# Tuning a nanobody against a DUF6362 protein

The target is a DUF6362 domain-containing protein from Rhodobacterales. Its site is largely helical, with a run of acidic side chains beside a patch of nonpolar ones.

Target sequence: MTDWTPDLVEERLAEAAFVLKRLPEPRRQGYFSTWPEMVYSFADKVGQEPRPMRVLPSPLAISRMEETLTWTACLEPIDGKIVWMKAHGERWKEICWAVGLQRSAAHQHWQFGISVIALTLNRRRFNRNMSKRRVIELAAGA

Starting nanobody: DVQLQESGGGLVQAGGSLRLSCAASGSILDFARMGWWRQAPGKEREFVARILQSGSIRLADSVKGRFTISIDSAENTLALQMNRLKPEDTAVYYCFAFGLSEYWGQGTQVTVSS

The two are predicted to dock like this:
């Protein structure tokens, strides 16, 4: 039985963002039309990047991306936006500007977001009244 | 298609250092993550280190403080600096990358004599 950690969640989110921006335009738009609004907003920005190569993503890479794209459904919109912007490789300066937060707050939202995903994937319950720090500690096994 | 080629392996005395390099046939920045795994004789392949496009690094506990992973964009290579080597570090070291597919190098032998 695989235990998800925030590190593993971060890896899969980054992988999914990488694959998504390298899909052919028609297939990329099909995914956007069925996804939550925050994922669709992020994907619109990704869709403006140049197509980098002749090789299409493998069936494995696409399958893993599709699974991962469902993960942020459990997050509040601001947390999902931060998580996906970070997965896309946006600099913290740009993330902070986009969400109206200072760097330390934006970073905490990111840590919280990947921790919530990890707990949800592990089928671990947590109280929504818990502080972000407490949730982060719980996902790390503290 | 993408090919990965490791170099820098060899024989070294315990306490010594080696630097492994992994050259990619495409841009080193065309991967979501890159890293190193190793396999000792008779054992399963084990994780050593990986770096994400963001620069985020994870190292196996057994190599923390001794190994450093980095990308050299000027040389278009992934590097693994291995310091204070121990006989238990003896293995074939494989470069790997995840991007549009999963890619593995052929491996380079590292042997640490006692």
């Amino acid at each position: 039985m695989t235990d998800w950690t925030p590190d593993l969640v971060e890896e899969r989110l980054a992988e999914a963002a990488f694959v998504l921006k390298r899909l052919p335009e028609p297939r990329r738009q099909g995914y956007f039309s069925t996804w939550p609004e925050m994922v669709y907003s992020f994907a619109d920005k990704v869709g403006q990047e140049p197509r980098p190569m002749r090789v299409l993503p493998s069936p494995l890479a696409i399958s893993r991306m599709e699974e991962t794209l469902t993960w942020t459904a459990c997050l509040e919109p601001i947390d999902g936006k931060i998580v996906w912007m970070k997965a896309h490789g946006e600099r913290w300066k740009e993330i902070c500007w986009a969400v109206g937060l200072q760097r330390s707050a934006a970073h905490q939202h990111w840590q919280f977001g990947i921790s919530v995903i990890a707990l949800t994937l592990n089928r671990r319950r947590f109280n929504r009244n818990m502080s972000k720090r407490r949730v982060i500690e719980l996902a790390a096994g503290a | 298609d993408v090919q990965l080629q490791e170099s820098g392996g060899g024989l070294v005395q315990a306490g010594g250092s080696l630097r492994l390099s992994c050259a990619a046939s495409g841009s080193i920045l065309d991967f979501a993550r890159m890293g190193w795994w190793r396999q000792a004789p008779g054992k399963e392949r084990e994780f050593v280190a990986r770096i994400l496009q963001s620069g985020s690094i994870r190292l196996a506990d057994s190599v923390k403080g001794r190994f450093t992973i980095s990308i050299d964009s000027a040389e278009n290579t992934l590097a693994l600096q291995m310091n204070r080597l121990k006989p238990e570090d003896t293995a074939v070291y494989y470069c790997f990358a995840f991007g549009l597919s999963e890619y593995w190098g052929q491996g380079t032998q590292v042997t640490v004599s006692s």

All structures and binding effects here come from computer modelling, not from measurement. Residues are numbered sequentially along each chain, without an antibody numbering scheme. Each variant is compared with the reference, meaning the best design so far.

## Phe31→Gly/Phe98→Tyr

With Phe31→Gly/Phe98→Tyr, computed binding goes down sharply. In the reference, CDR1's Phe31 only grazes target Phe18, while CDR3's Phe98 rests against target Glu15. The variant cannot be placed reliably, so contacts offer no explanation, and neither substitution can be blamed alone. The starting design stays.

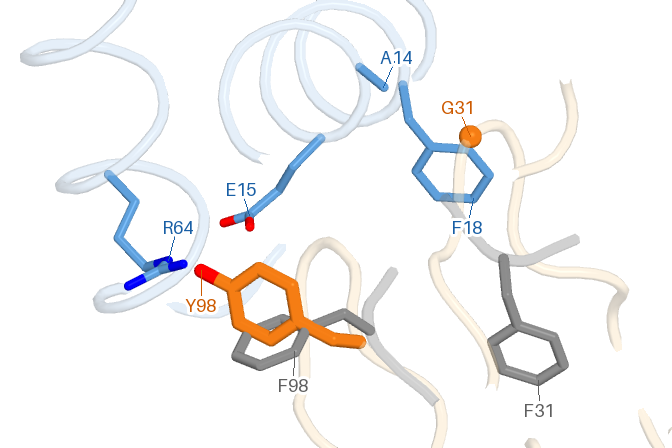
Phe31→Gly/Phe98→Tyr laid onto the reference pose, with old side chains gray, new ones orange and target Ala14, Glu15, Phe18 and Arg64 blue. Only one of the repeated predictions is pictured each time, with dashes for its possible hydrogen bonds; the text follows the consensus of the predictions, so the two can differ.

## Ser101→Asn

Ser101→Asn in CDR3 underperforms in silico and is dropped. The serine makes only marginal contact with target Ser58. The variant's pose is uncertain, leaving the cause unclear.

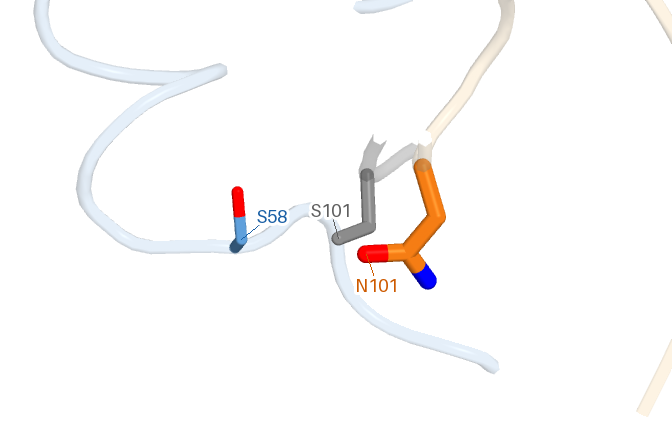
Ser101→Asn beside target Ser58.

## Arg50→Leu/Ser56→Asp

The CDR2 pair Arg50→Leu/Ser56→Asp is expected to reduce affinity greatly and is not kept. Arg50 forms a salt bridge with target Glu11, and Ser56 hydrogen-bonds to target Glu10. No dependable pose emerges for the variant, but removing a positive charge and adding a negative one plausibly suits this acidic surface poorly.

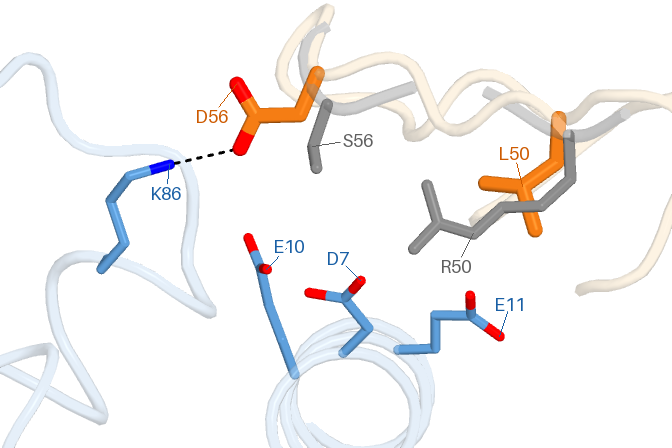
Arg50→Leu/Ser56→Asp with target Asp7, Glu10, Glu11 and Lys86.

## Phe98→Arg

Phe98→Arg makes the modelled interaction stronger and gives a new reference. Where the phenyl ring simply lay against target Glu15, arginine forms a salt bridge, though it also approaches the positive target Arg64.

Elsewhere, binder Arg50 and Arg58 gain salt bridges to target Glu10 and Asp7, respectively. Binder Arg33 settles against Glu11 and is no longer near Arg64, while binder Leu100 loses a backbone hydrogen bond with target Ser58. Better charge pairing overall probably outweighs the costs.

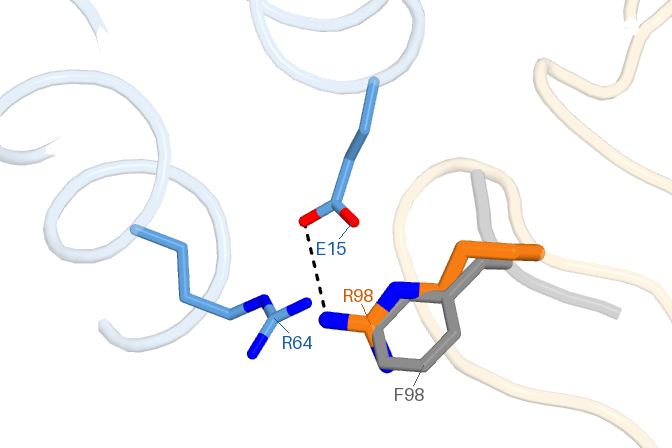
Phe98→Arg with target Glu15 and Arg64.

## Ala32→Tyr

Computed binding goes up with Ala32→Tyr in CDR1, which is carried forward. Alanine touches only target Phe18, whereas tyrosine spreads across Ala14, Glu15 and Phe18. The backbone of binder Leu29 also gains a hydrogen bond to target Arg22, while binder Arg98 loses both its Glu15 salt bridge and its proximity to Arg64. The likely benefit is that a broad ring covers more of the helix than a methyl group can.

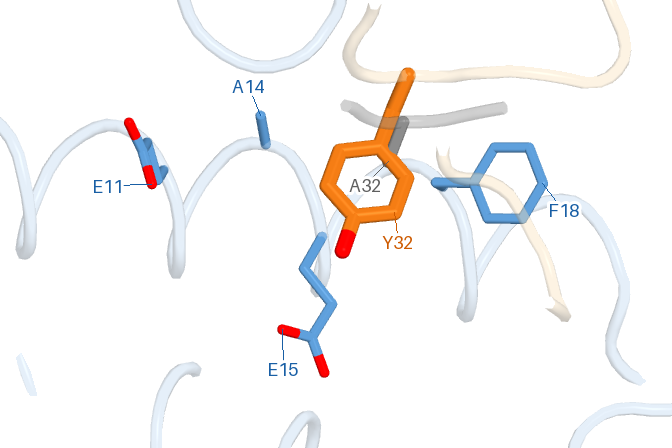
Ala32→Tyr with target Glu11, Ala14, Glu15 and Phe18.

## Arg58→Tyr

The modelled interaction gets weaker with Arg58→Tyr in CDR2, so arginine stays. Both side chains lie against target Asp7, but only arginine forms a salt bridge with it. This suggests that the charge matters beyond the contact itself.

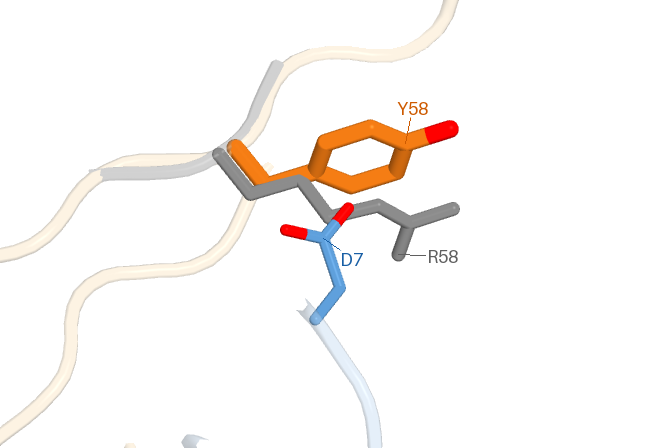
Arg58→Tyr beside target Asp7.

## Tyr32→Phe

Tyr32→Phe leaves computed binding about the same, and the reference keeps tyrosine. Phenylalanine covers the same target residues, Ala14, Glu15 and Phe18, so the hydroxyl appears to add little to what the ring provides.

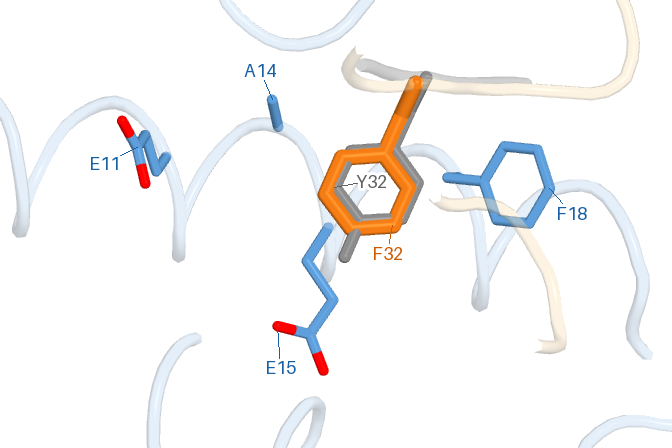
Tyr32→Phe with target Glu11, Ala14, Glu15 and Phe18.

## Leu52→Lys

Leu52→Lys in CDR2 underperforms badly in silico and is discarded. Leucine nestles against target Glu10 and Glu11, while the lysine variant has no trustworthy pose. A positive charge might seem natural here, but glutamates also have nonpolar stems, and leucine may fit those better than a flexible, charged chain does.

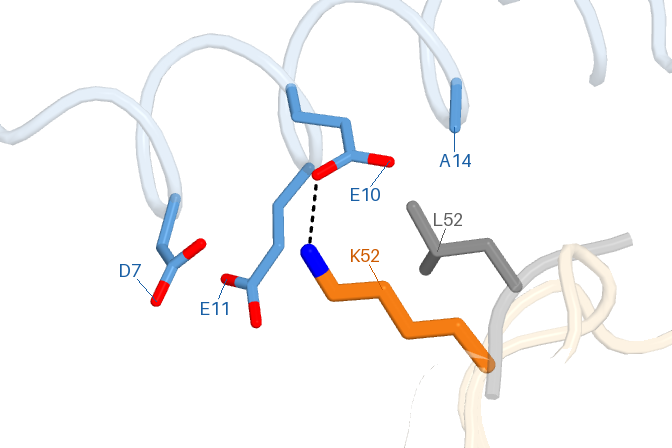
Leu52→Lys with target Asp7, Glu10, Glu11 and Ala14.

## Ser56→Thr

Predicted affinity is essentially unchanged by Ser56→Thr, so serine remains. Threonine preserves the hydrogen bond to target Glu10 and adds contact with target Trp110. An extra contact does not necessarily improve a design.

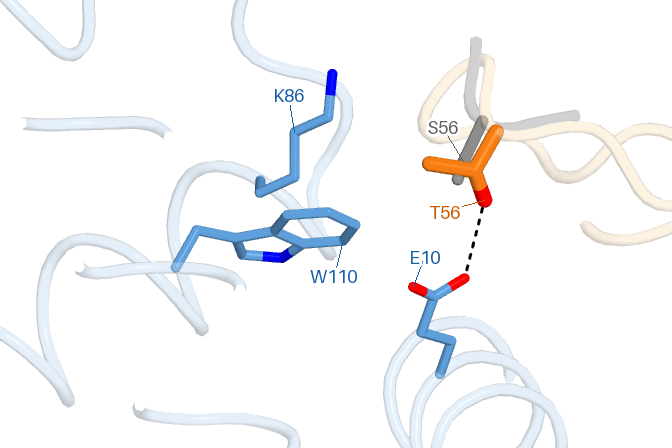
Ser56→Thr with target Glu10, Lys86 and Trp110.

## Tyr32→Ile

With Tyr32→Ile, the modelled interaction gets much weaker, and tyrosine is retained. Isoleucine still meets target Glu15 and Phe18 but misses Ala14. Binder Leu29 also loses its hydrogen bond to target Arg22, and binder Ser54 no longer leans on target Lys86. Being hydrophobic seems insufficient here, as a branched chain does not reproduce the reach of a flat ring.

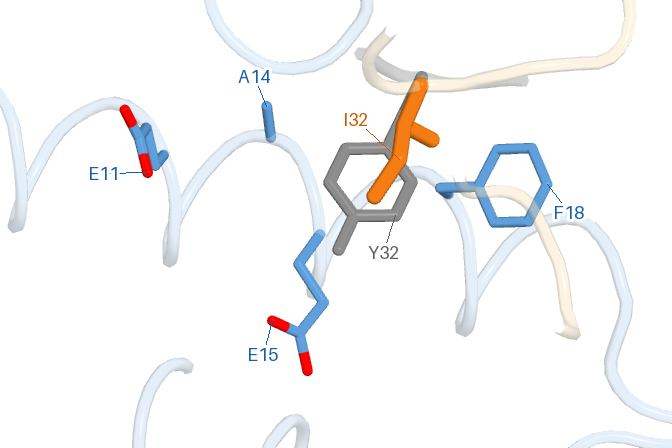
Tyr32→Ile with target Glu11, Ala14, Glu15 and Phe18.

## Leu29→Ser/Arg33→Tyr

The CDR1 pair Leu29→Ser/Arg33→Tyr outperforms the reference in silico and replaces it. Ser29 keeps the hydrogen bond to target Arg22, which is made through the binder's backbone. Position 33 trades a salt bridge with target Glu11 for packing against the same residue.

Binder Arg50 and Arg58 both pair with Glu11 in this variant, so another charge there may be dispensable. Since the substitutions arrive together, neither can take the credit alone.

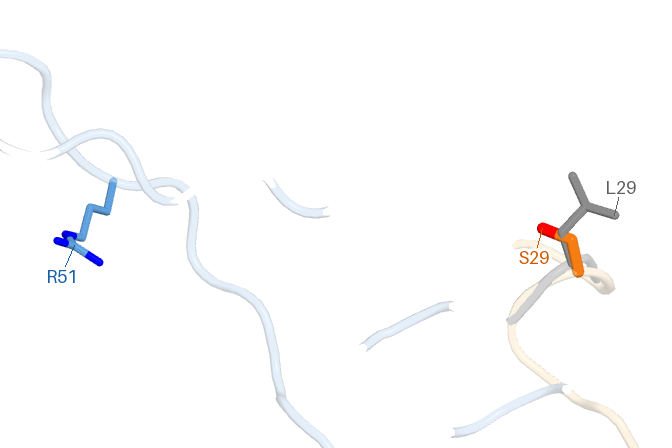
Leu29→Ser with target Arg51.

## Gly99→Pro/Leu100→Pro

Computed binding goes down steeply with Gly99→Pro/Leu100→Pro in CDR3, and the reference stands. Pro99 presses on target Phe18, which glycine only brushes. However, Leu100 reaches target Phe18, Val55 and Pro57, and Pro100 retains only Phe18. Binder Ser29 also loses its hydrogen bond to Arg22. Reduced nonpolar contact and a stiffer loop could both contribute.

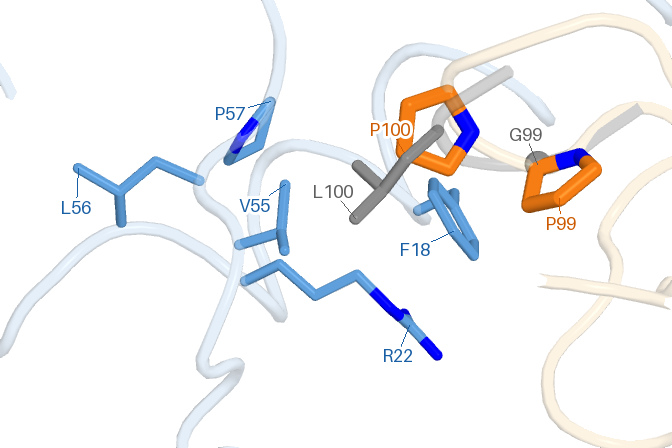
Gly99→Pro/Leu100→Pro with target Phe18, Arg22, Val55, Leu56 and Pro57.

## Tyr32→Phe/Ser54→Gln

Tyr32→Phe/Ser54→Gln performs about as well as the reference in silico and is not adopted. The ring at position 32 again keeps its contacts. In CDR2, Gln54 retains serine's packing and backbone hydrogen bond with target Lys86 and adds a hydrogen bond to target Glu10. That bond may merely replace ones made with water.

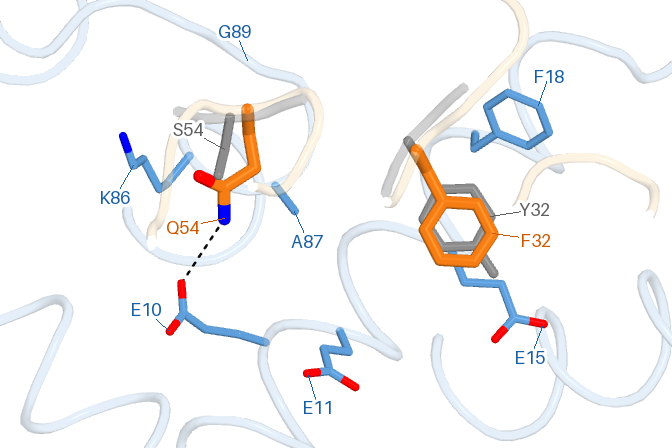
Tyr32→Phe/Ser54→Gln with target residues including Glu10, Glu15, Phe18 and Lys86.

## Gly99→Tyr

Gly99→Tyr is expected to reduce affinity substantially, so glycine stays. Tyrosine makes fuller contact with target Phe18, but the hydrogen bond from binder Ser29 to target Arg22 disappears. Both variants that replace Gly99 lose this bond, hinting that added bulk here disturbs how CDR1 sits.

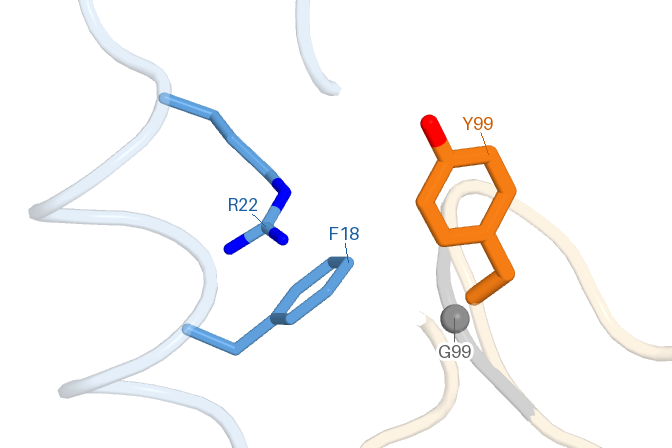
Gly99→Tyr with target Phe18 and Arg22.

## Arg50→Pro/Ser56→Thr

Arg50→Pro/Ser56→Thr makes the modelled interaction far weaker and is set aside. Arg50 forms salt bridges with target Asp7 and Glu11, whereas proline has no lasting target contact. Thr56 keeps the Glu10 hydrogen bond and lies against that residue. Binder Leu52 loses contact with Glu11, and new salt bridges from binder Arg58 and Arg98 fail to compensate.

Because Ser56→Thr alone is neutral on an earlier reference, proline is the likelier cause, through lost charge or a distorted backbone.

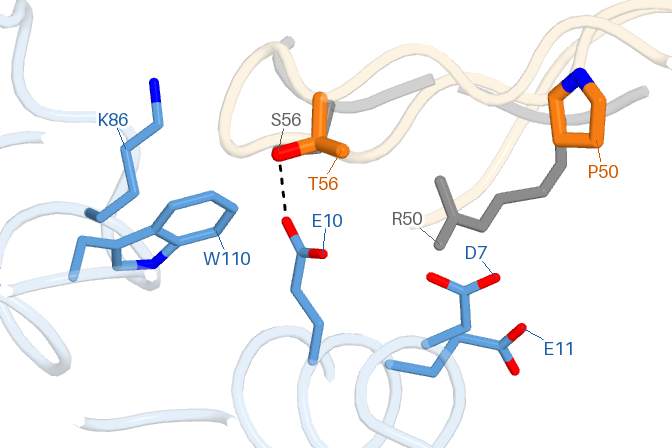
Arg50→Pro/Ser56→Thr with target Asp7, Glu10, Glu11, Lys86 and Trp110.

## The resulting design

The best design carries Leu29→Ser/Ala32→Tyr/Arg33→Tyr/Phe98→Arg. It far outperforms the starting nanobody in silico, and its interface is predicted with confidence.

Final nanobody: DVQLQESGGGLVQAGGSLRLSCAASGSISDFYYMGWWRQAPGKEREFVARILQSGSIRLADSVKGRFTISIDSAENTLALQMNRLKPEDTAVYYCFARGLSEYWGQGTQVTVSS

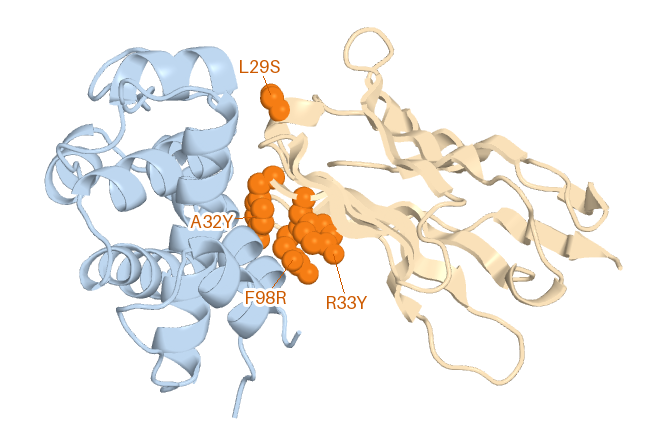
The whole final complex, with the target pale blue, the binder pale orange and the substituted side chains as orange spheres.

## What the predictions favor

Against the target's acidic Asp7, Glu10 and Glu11, the predictions favor a mix of charge and packing. Binder arginines at 50 and 58 supply salt bridges, Leu52 and Tyr33 supply packing, and serine or threonine at 56 supplies a hydrogen bond. Arginine is also preferred to phenylalanine at 98, although its salt bridge does not persist in the final model.

On the nonpolar side, they favor an aromatic ring at binder position 32, spanning target Ala14, Glu15 and Phe18, and the retention of Leu100 against Phe18, Val55 and Pro57. Binder positions 29 and 54 hydrogen-bond through their backbones to target Arg22 and Lys86, and each accepts more than one side chain.

The substitutions to avoid are isoleucine at 32, lysine at 52, tyrosine at 58, asparagine at 101 and bulk at 99. Variants that remove Arg50, put prolines at 99 and 100, or combine Gly31 with Tyr98 also fare poorly in the models.